Substitutions in a minibinder against cytochrome c551

The target was cytochrome c551 from Thermoactinomycetaceae.

Target sequence: MVGSHWKRVAVLAGTVFLLAACVQENPPADEGADNNQDDSGGAVEQTTAENIYNNNCMSCHGQNLEGVSGPGLKEVGAKYSQEEIEEIIMNGKGRMPAIKQLSDENRAVLAEWLAEHK

Starting binder sequence: MTKAEFEALIKRLLKRLLRAKSERETERILDEIIRKAKSYSPEDPEYNKMLAEMAENMMKYFRQAKSSKEKEQIKQNAFNSMSNFIDAQ

Computed backbone of the complex, before any changes:
């Protein structure tokens, strides 16, 4: 019977399509690194601003903005505008060194995040 | 000891911190930085206090860190932040 043979061919063609689609959809867990910089494969992901803070500010200001050798920053946005915080980061202030390795973009991201803390 | 000699000592310890192979060695080096900072009396007494507090804080975070990746990041942060602080003084 011709119909049964033809039905098997159609099923195989459909199966090949599905298998090809599955093979093409190989999202490596590692390629998830192209995800939003505020999210990654970790448990709780830090925002870009929080990563910049932890890498540049935490030793002096504390992991939770509580202050260590530098002052606490939990209310820094009540004292300074974003632009003032950018200038402090860029130039230093008193004993706080200038943070020279930050790009203008990353400095702005960090300063905006700090300015939200009131 | 002069300020320049003290700063050279701390910078050498910070370089050793980056090269440390174990958590025990890392903690020992951080502890030595803390001790040296507390024992040094510069013309500016807040300087050594602030440096000791930075090192104590980095020791605290190092001990709290959950992964080797976090521990290595804390060592790099300690090196960068304390070096920058010293250079600005």

All structures and binding outcomes here were computed, and none was measured.

Trial 1. N77→S was a predicted improvement on the starting design. In binder helix 4, serine kept both contacts of the asparagine, a hydrogen bond to the backbone of target N54 and packing against target N55. Elsewhere, binder E53 and Q73 gained hydrogen bonds to target S69 and N51, respectively, and binder M54 met target S59. The shorter side chain may have let the helix settle more closely. This variant became the incumbent.

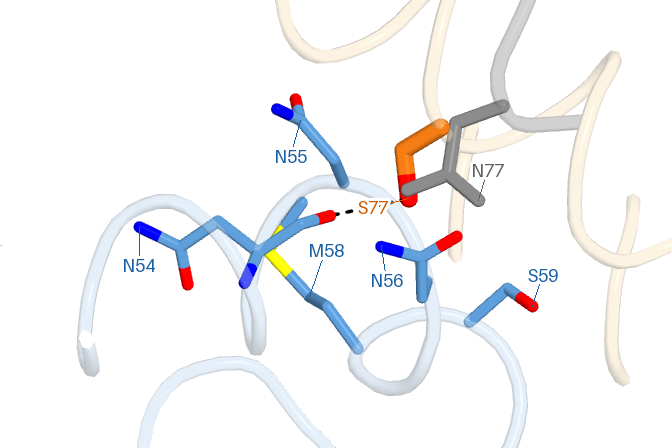
N77→S with target N54, N55, N56, M58 and S59, showing the old side chain in gray, the new one in orange and target residues in blue. Throughout, dashed lines are the polar contacts of just the one model drawn; the text counts only contacts that most of the models share.

Trial 2. Upon S81→Q/F85→I, the complex was predicted to form far less readily. In helix 4, binder S81 had hydrogen-bonded to target S59, while F85 had grazed target R95 and P97. The variant could not be placed reliably, so its contacts were unknown. Crowding by the longer glutamine was plausible, but the two substitutions were not separated. Both were dropped.

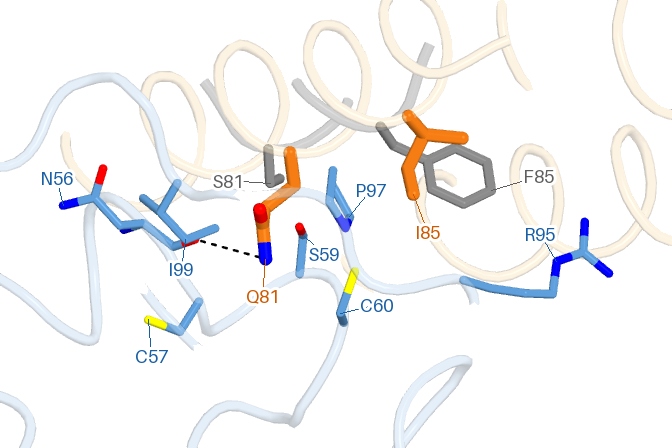
S81→Q/F85→I with target N56, C57, S59, C60, R95, P97 and I99.

Trial 3. With N57→V/K71→R/S81→A present, the binder's hold was expected to tighten. In helix 3, V57 gave up a hydrogen bond to the backbone of target M58 and rested against target S59 as well as V68. In helix 4, A81 lost the serine's hydrogen bond to target S59, and position 71 had no stable contact before or after. A compact nonpolar side chain beside target V68 may have outweighed the lost bonds, although no single substitution could be credited. All three entered the incumbent.

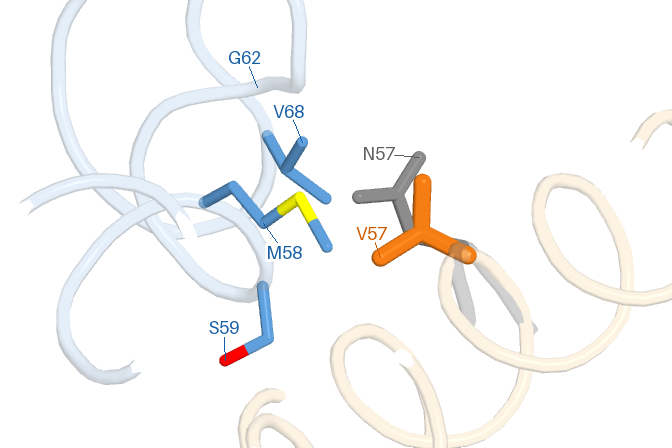
N57→V with target M58, S59, G62 and V68.

Trial 4. The S67→T/F79→H mutant was classed as affinity-reducing in the prediction. Neither binder position, 67 in a loop or 79 in helix 4, held a steady target contact in either form. Other contacts shifted both ways: binder Q76 met target N55, for example, while binder Q73 lost its hydrogen bond to that residue. These changes gave no clear explanation, and the incumbent stayed.

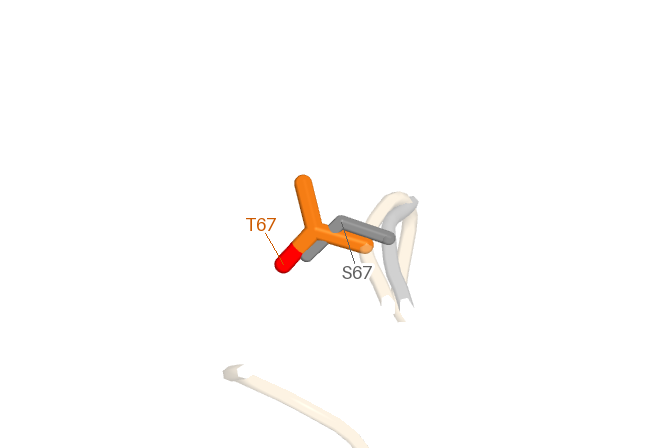
S67→T, with no target residue near enough to draw.

Trial 5. For the E53→L/S67→T variant, predicted binding strength shrank sharply. Leucine in helix 3 lay against target S69 as glutamate had, and binder T67 remained out of contact. Packing was lost between binder E46 and target R95, and between binder M54 and target S59. The target's serine may have suited a polar neighbour better, but the contacts hardly explained so large a drop. The pair was discarded.

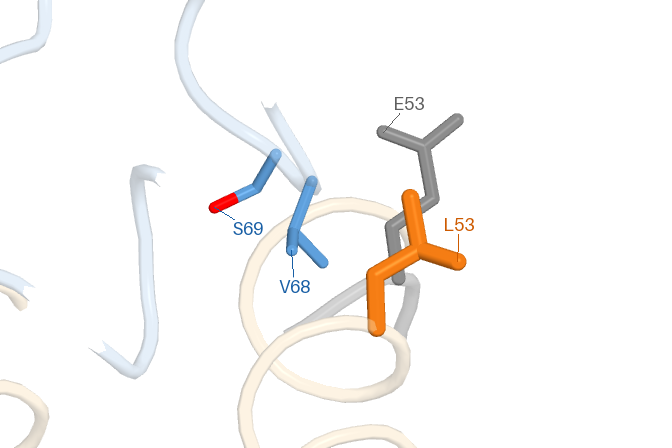
E53→L with target V68 and S69.

Trial 6. Y61→Q was a large predicted regression from the incumbent. The helix 3 tyrosine had lain against target M58, G62 and Q63 and hydrogen-bonded to target E66 and the Q63 backbone. With glutamine, no trustworthy bound arrangement emerged. An amide can form hydrogen bonds but lacks the broad face and reach of a phenol ring, which this site probably needed. Y61 was retained.

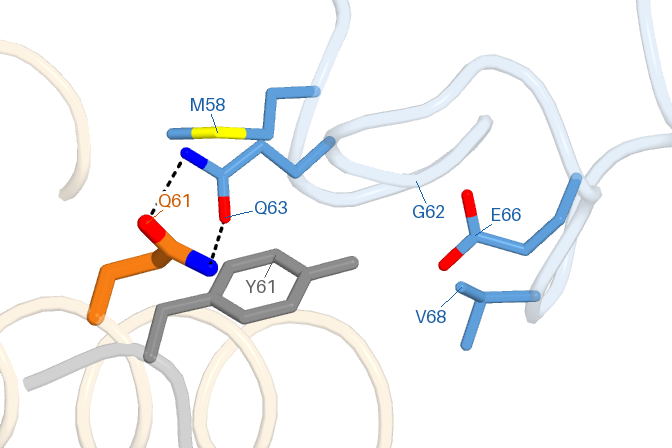
Y61→Q with target M58, G62, Q63, E66 and V68.

Trial 7. Upon K69→L, the modelled complex formed less readily. Neither side chain at this helix 4 position touched the target consistently. Even so, binder E46 and M54 lost their packing with target R95 and S59, respectively, and binder Q73 lost its hydrogen bond to target N55. Any effect of removing the charge appeared indirect, and the lysine stayed.

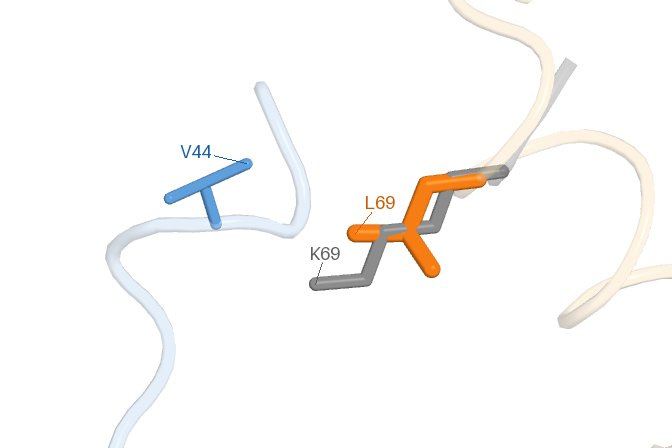
K69→L with target V44.

Trial 8. With E53→L/E70→K present, the binder's hold was predicted to loosen. Binder L53 reached target V68 in addition to S69. In helix 4, K70 brushed target N54, M58 and Q63, where glutamate had brushed only Q63, and binder E46 parted from target R95. The extra contacts evidently did not compensate for replacing two acidic residues, and neither substitution was kept.

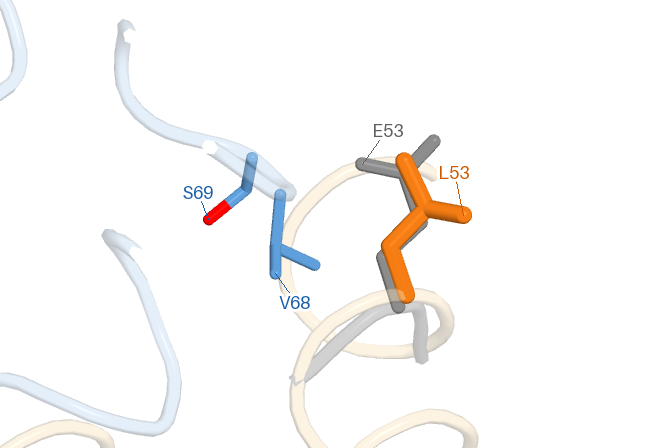
E53→L beside target V68 and S69.

Trial 9. The M58→S/S67→T mutant was computed to be affinity-enhancing. Binder M58 in helix 3 had pressed against target S59, which the new serine only skimmed, and T67 made no lasting contact. Binder E53 and the M50 backbone regained hydrogen bonds to target S69, and binder Q76 met target N55, while some packing elsewhere was lost. Removing bulk opposite target S59 may have improved the seating of the helices, though M58→S was not tested alone. Both substitutions joined the incumbent.

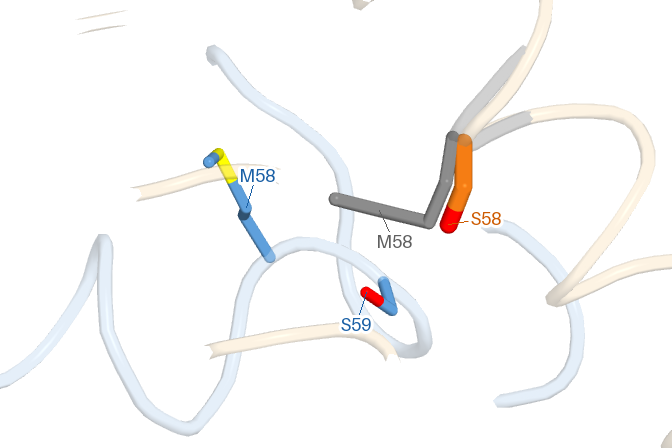
Binder M58→S with target M58 and S59.

Trial 10. E43→D gave essentially no predicted change from the incumbent. This binder loop position kept its negative charge and had no steady target contact at either length. A hydrogen bond appeared between binder S58 and target S59 without evident benefit. The substitution was not adopted.

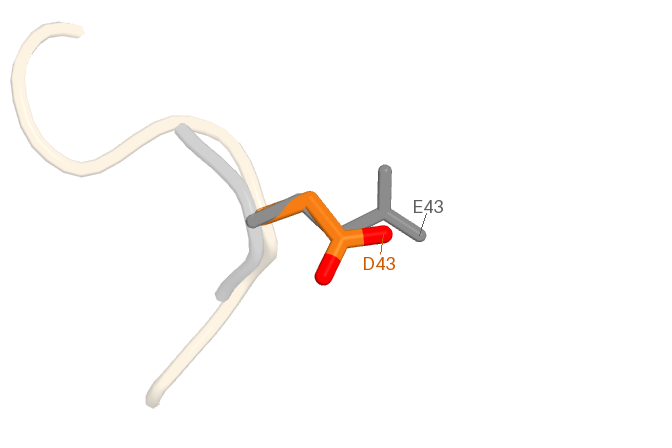
E43→D, with no target residue within drawing range.

Trial 11. Upon A52→L/I74→A, the complex was expected to form about as readily. Binder position 52 in helix 3 stayed clear of the target, while shortening I74 in helix 4 reduced its packing with target M58 to a light touch. Binder Y61 gained contact with that methionine, perhaps compensating, although it lost its hydrogen bond to target E66. The incumbent was unchanged.

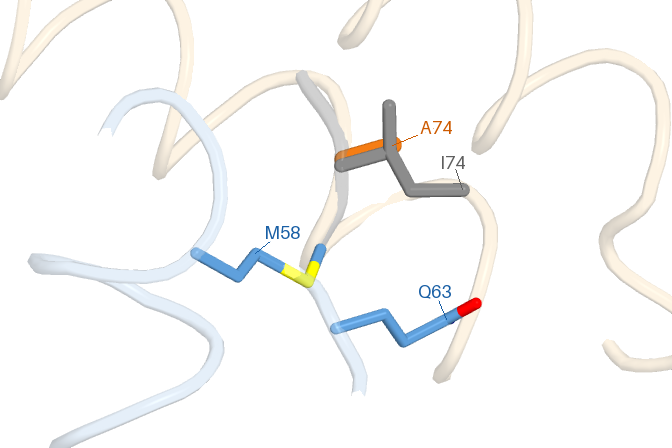
I74→A with target M58 and Q63.

Trial 12. With Y47→D/Q73→T/F85→A present, the modelled hold loosened greatly. Binder D47 in helix 3 formed a salt bridge with target R95, which tyrosine had only grazed. In helix 4, however, T73 kept the packing with target N54 but lost the hydrogen bonds to target Q46 and N51, presumably for lack of reach. Binder A85 retained only a faint contact with target P97, and both hydrogen bonds to target S69 disappeared. The new salt bridge did not rescue the combination, which was rejected without any one substitution being singled out.

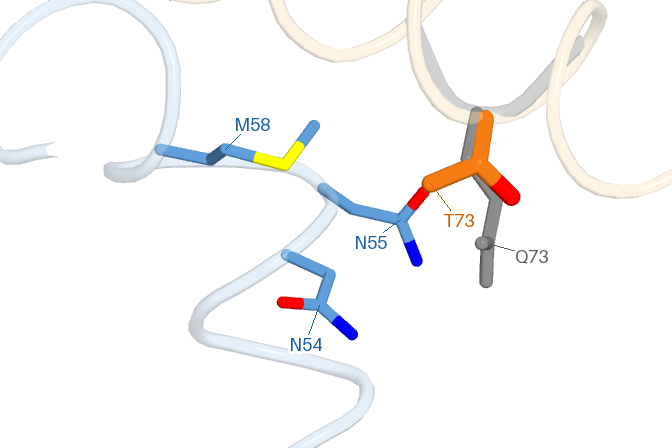
Q73→T with target N54, N55 and M58, the old binder laid onto the new pose.

Trial 13. For the K69→L/Q73→E/A81→Q variant, computed binding strength fell steeply. All three positions lay in helix 4. Binder K69 had hydrogen-bonded to target N51, and Q73 to target Q46 and N51; leucine and glutamate kept none of these bonds. Binder Q81 bonded extensively to the target backbone at N54, N55, M58 and S59, but binder I74, Q76 and S77 each lost a contact. The glutamine may have gained its bonds by displacing the helix, although the other substitutions could also have caused the decline. None was carried forward.

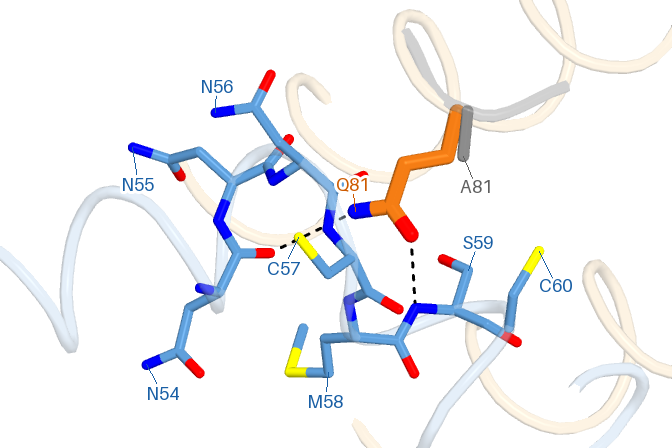
A81→Q with target N54 through C60, the old binder superposed on the new pose.

Trial 14. D44→N/Y61→L/Q89→V was a severe predicted regression from the incumbent. Binder loop residues D44 and Q89 had held target R95 through a salt bridge and a hydrogen bond, and Y61 had engaged target G62, Q63 and E66. No dependable placement was found for the variant. Losing a charge, a phenol ring and an amide together probably weakened two separate anchor points. The incumbent stood.

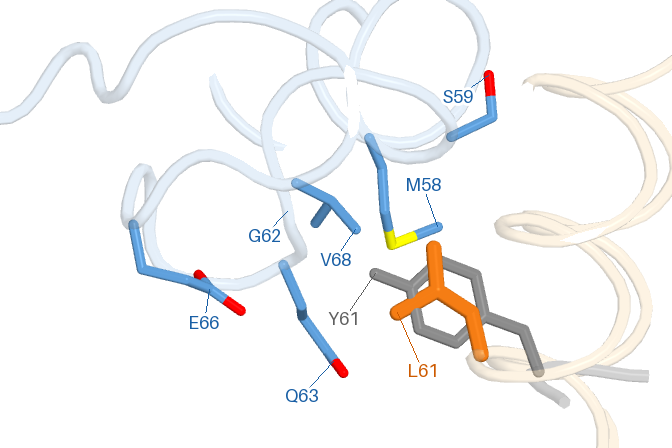
Y61→L with target M58, S59, G62, Q63, E66 and V68.

Trial 15. Upon E53→L alone, the complex was predicted to form much less readily. Leucine touched target S69 but could not replace the glutamate's hydrogen bond, and the bond from the binder M50 backbone to that serine also vanished. This isolated a substitution shared by trials 5 and 8. Because E53 had only packed against the serine in that earlier incumbent, a broader preference for polarity or negative charge fitted better than dependence on one bond. E53 was kept.

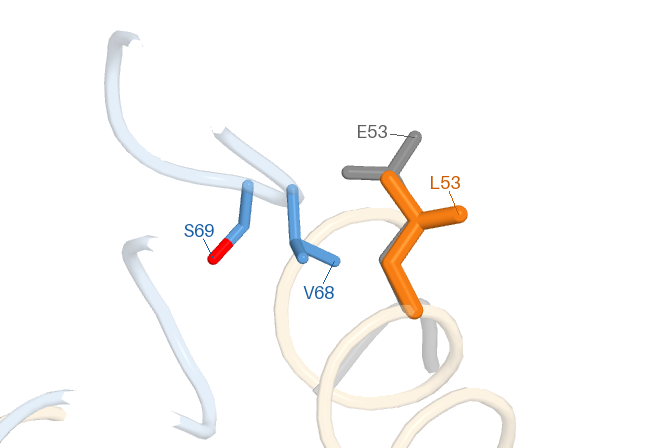
E53→L next to target V68 and S69.

Trial 16. With A81→S present, the binder's hold was expected to stay about the same. Alanine had lightly touched target N56, S59 and C60, whereas serine hydrogen-bonded to the target N56 backbone. Either small residue appeared acceptable, which suggested, albeit in a different background, that S81→A had not driven the gain in trial 3. A81 remained.

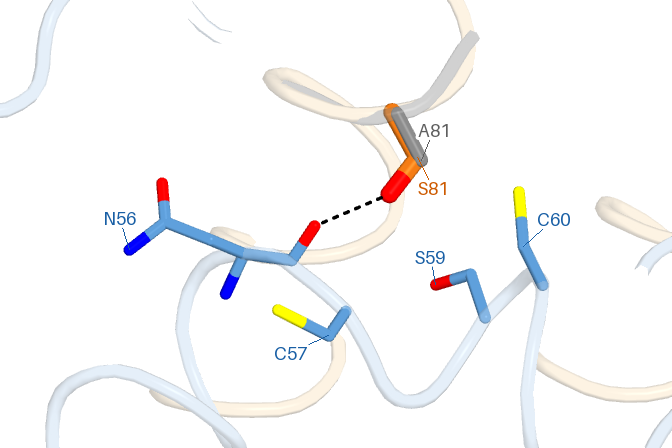
A81→S with target N56, C57, S59 and C60.

Trial 17. The K49→R mutant was predicted to be affinity-neutral. The exchange preserved a positive charge at a helix 3 position with no stable target contact, and no contacts changed elsewhere. The incumbent kept its lysine.

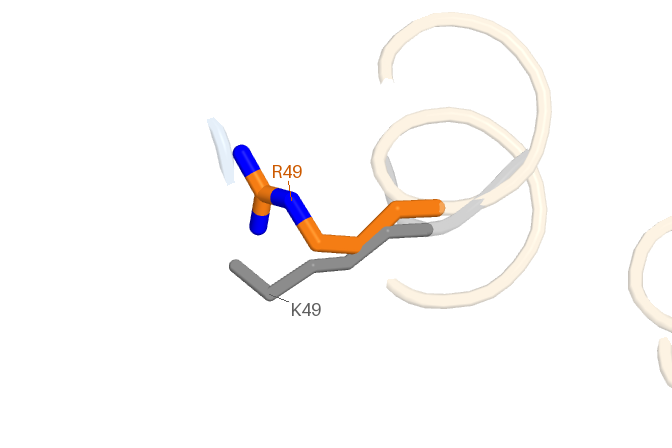
K49→R, with no target residue close enough to show.

Trial 18. For the M50→F variant, modelled binding strength shrank. Phenylalanine in helix 3 still lay against target S69 and R95, but the backbone hydrogen bond to S69 was lost. Target R95 gained a salt bridge with binder E46 and lost its hydrogen bond to binder Q89. The rigid ring may have fitted between its two partners less well than flexible methionine, which was retained.

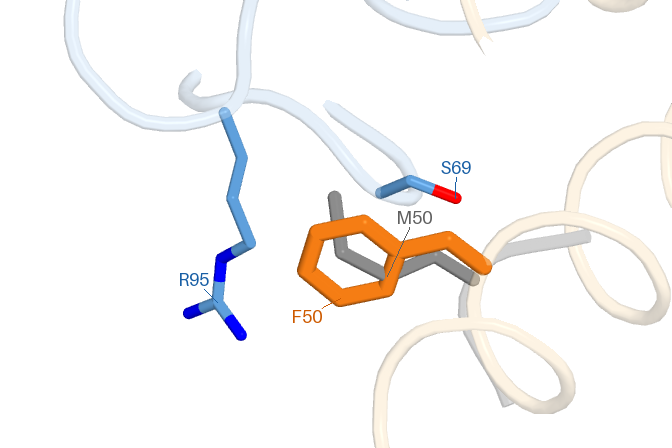
M50→F with target S69 and R95.

Trial 19. K69→E was a predicted regression from the incumbent. Binder K69 had hydrogen-bonded to target N51, while glutamate found no steady partner. Along helix 4, I74 lost its packing with target M58, and S77 traded bonds to the target N55 and M58 backbones for one to N54. Leucine had also fared worse in trial 7, before the lysine had a stable contact, so positive charge may have mattered beyond that single bond. The substitution was dropped.

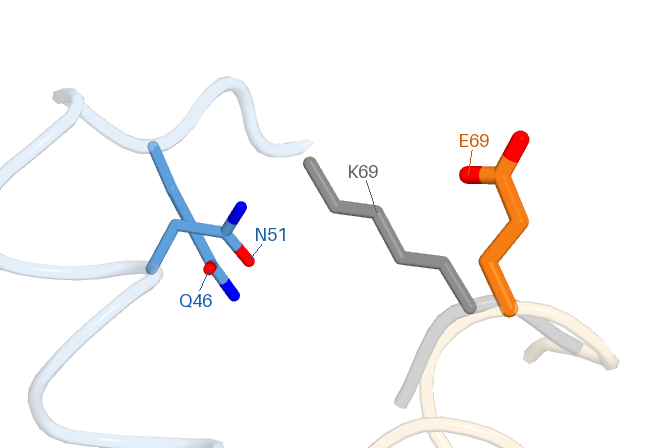
K69→E with target Q46 and N51.

The best design was the incumbent from trial 9, carrying N57→V/M58→S/S67→T/K71→R/N77→S/S81→A. It was predicted to bind far better than the starting design, and its interface was modelled with confidence.

Final binder sequence: MTKAEFEALIKRLLKRLLRAKSERETERILDEIIRKAKSYSPEDPEYNKMLAEMAEVSMKYFRQAKTSKEREQIKQSAFNAMSNFIDAQ

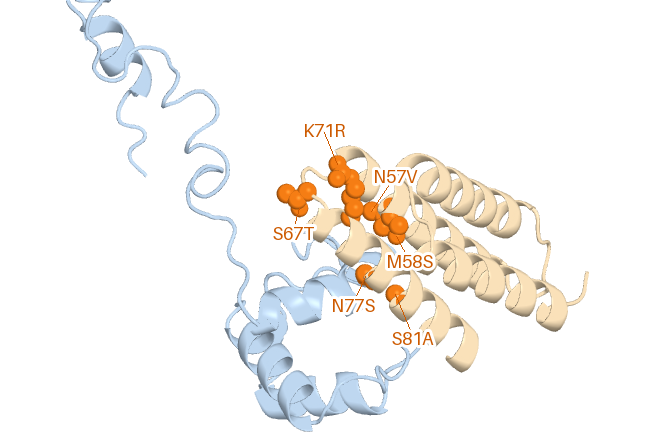
The whole final complex, with the target in pale blue, the binder in pale orange and side chains that differ from the start as orange spheres.

On binder helix 3, the predictions favored tyrosine at 61, offering both a ring and hydrogen bonding to the target loop containing G62, Q63 and E66. Beside target S69, they favored glutamate at 53 and flexible methionine at 50. Single substitutions supported all three choices. Compact valine at 57, against target S59 and V68, and small serine at 58 were favored only as parts of combinations.

On helix 4, the predictions favored serine at 77, the only improvement isolated by a single substitution, which ended up hydrogen-bonded to target N55, M58 and S59. They also favored lysine at 69 near target N51, alanine or serine at 81 and, less certainly, glutamine at 73 to reach target Q46 and N51. Binder Q76, A78, N80, N84 and A88 extended the interface but were never varied. The loop residues D44 and Q89 supplied an acid and an amide for target R95, though neither was tested alone.

Overall, the predictions favored small side chains where the binder approached the target helix around S59, flanked by longer polar ones and the tyrosine. They argued against replacing Y61, and against leucine at 53, phenylalanine at 50, and leucine or glutamate at 69. Glutamine at 81 was also suspect, having appeared only in combinations predicted to bind far worse, even when it made new hydrogen bonds of its own.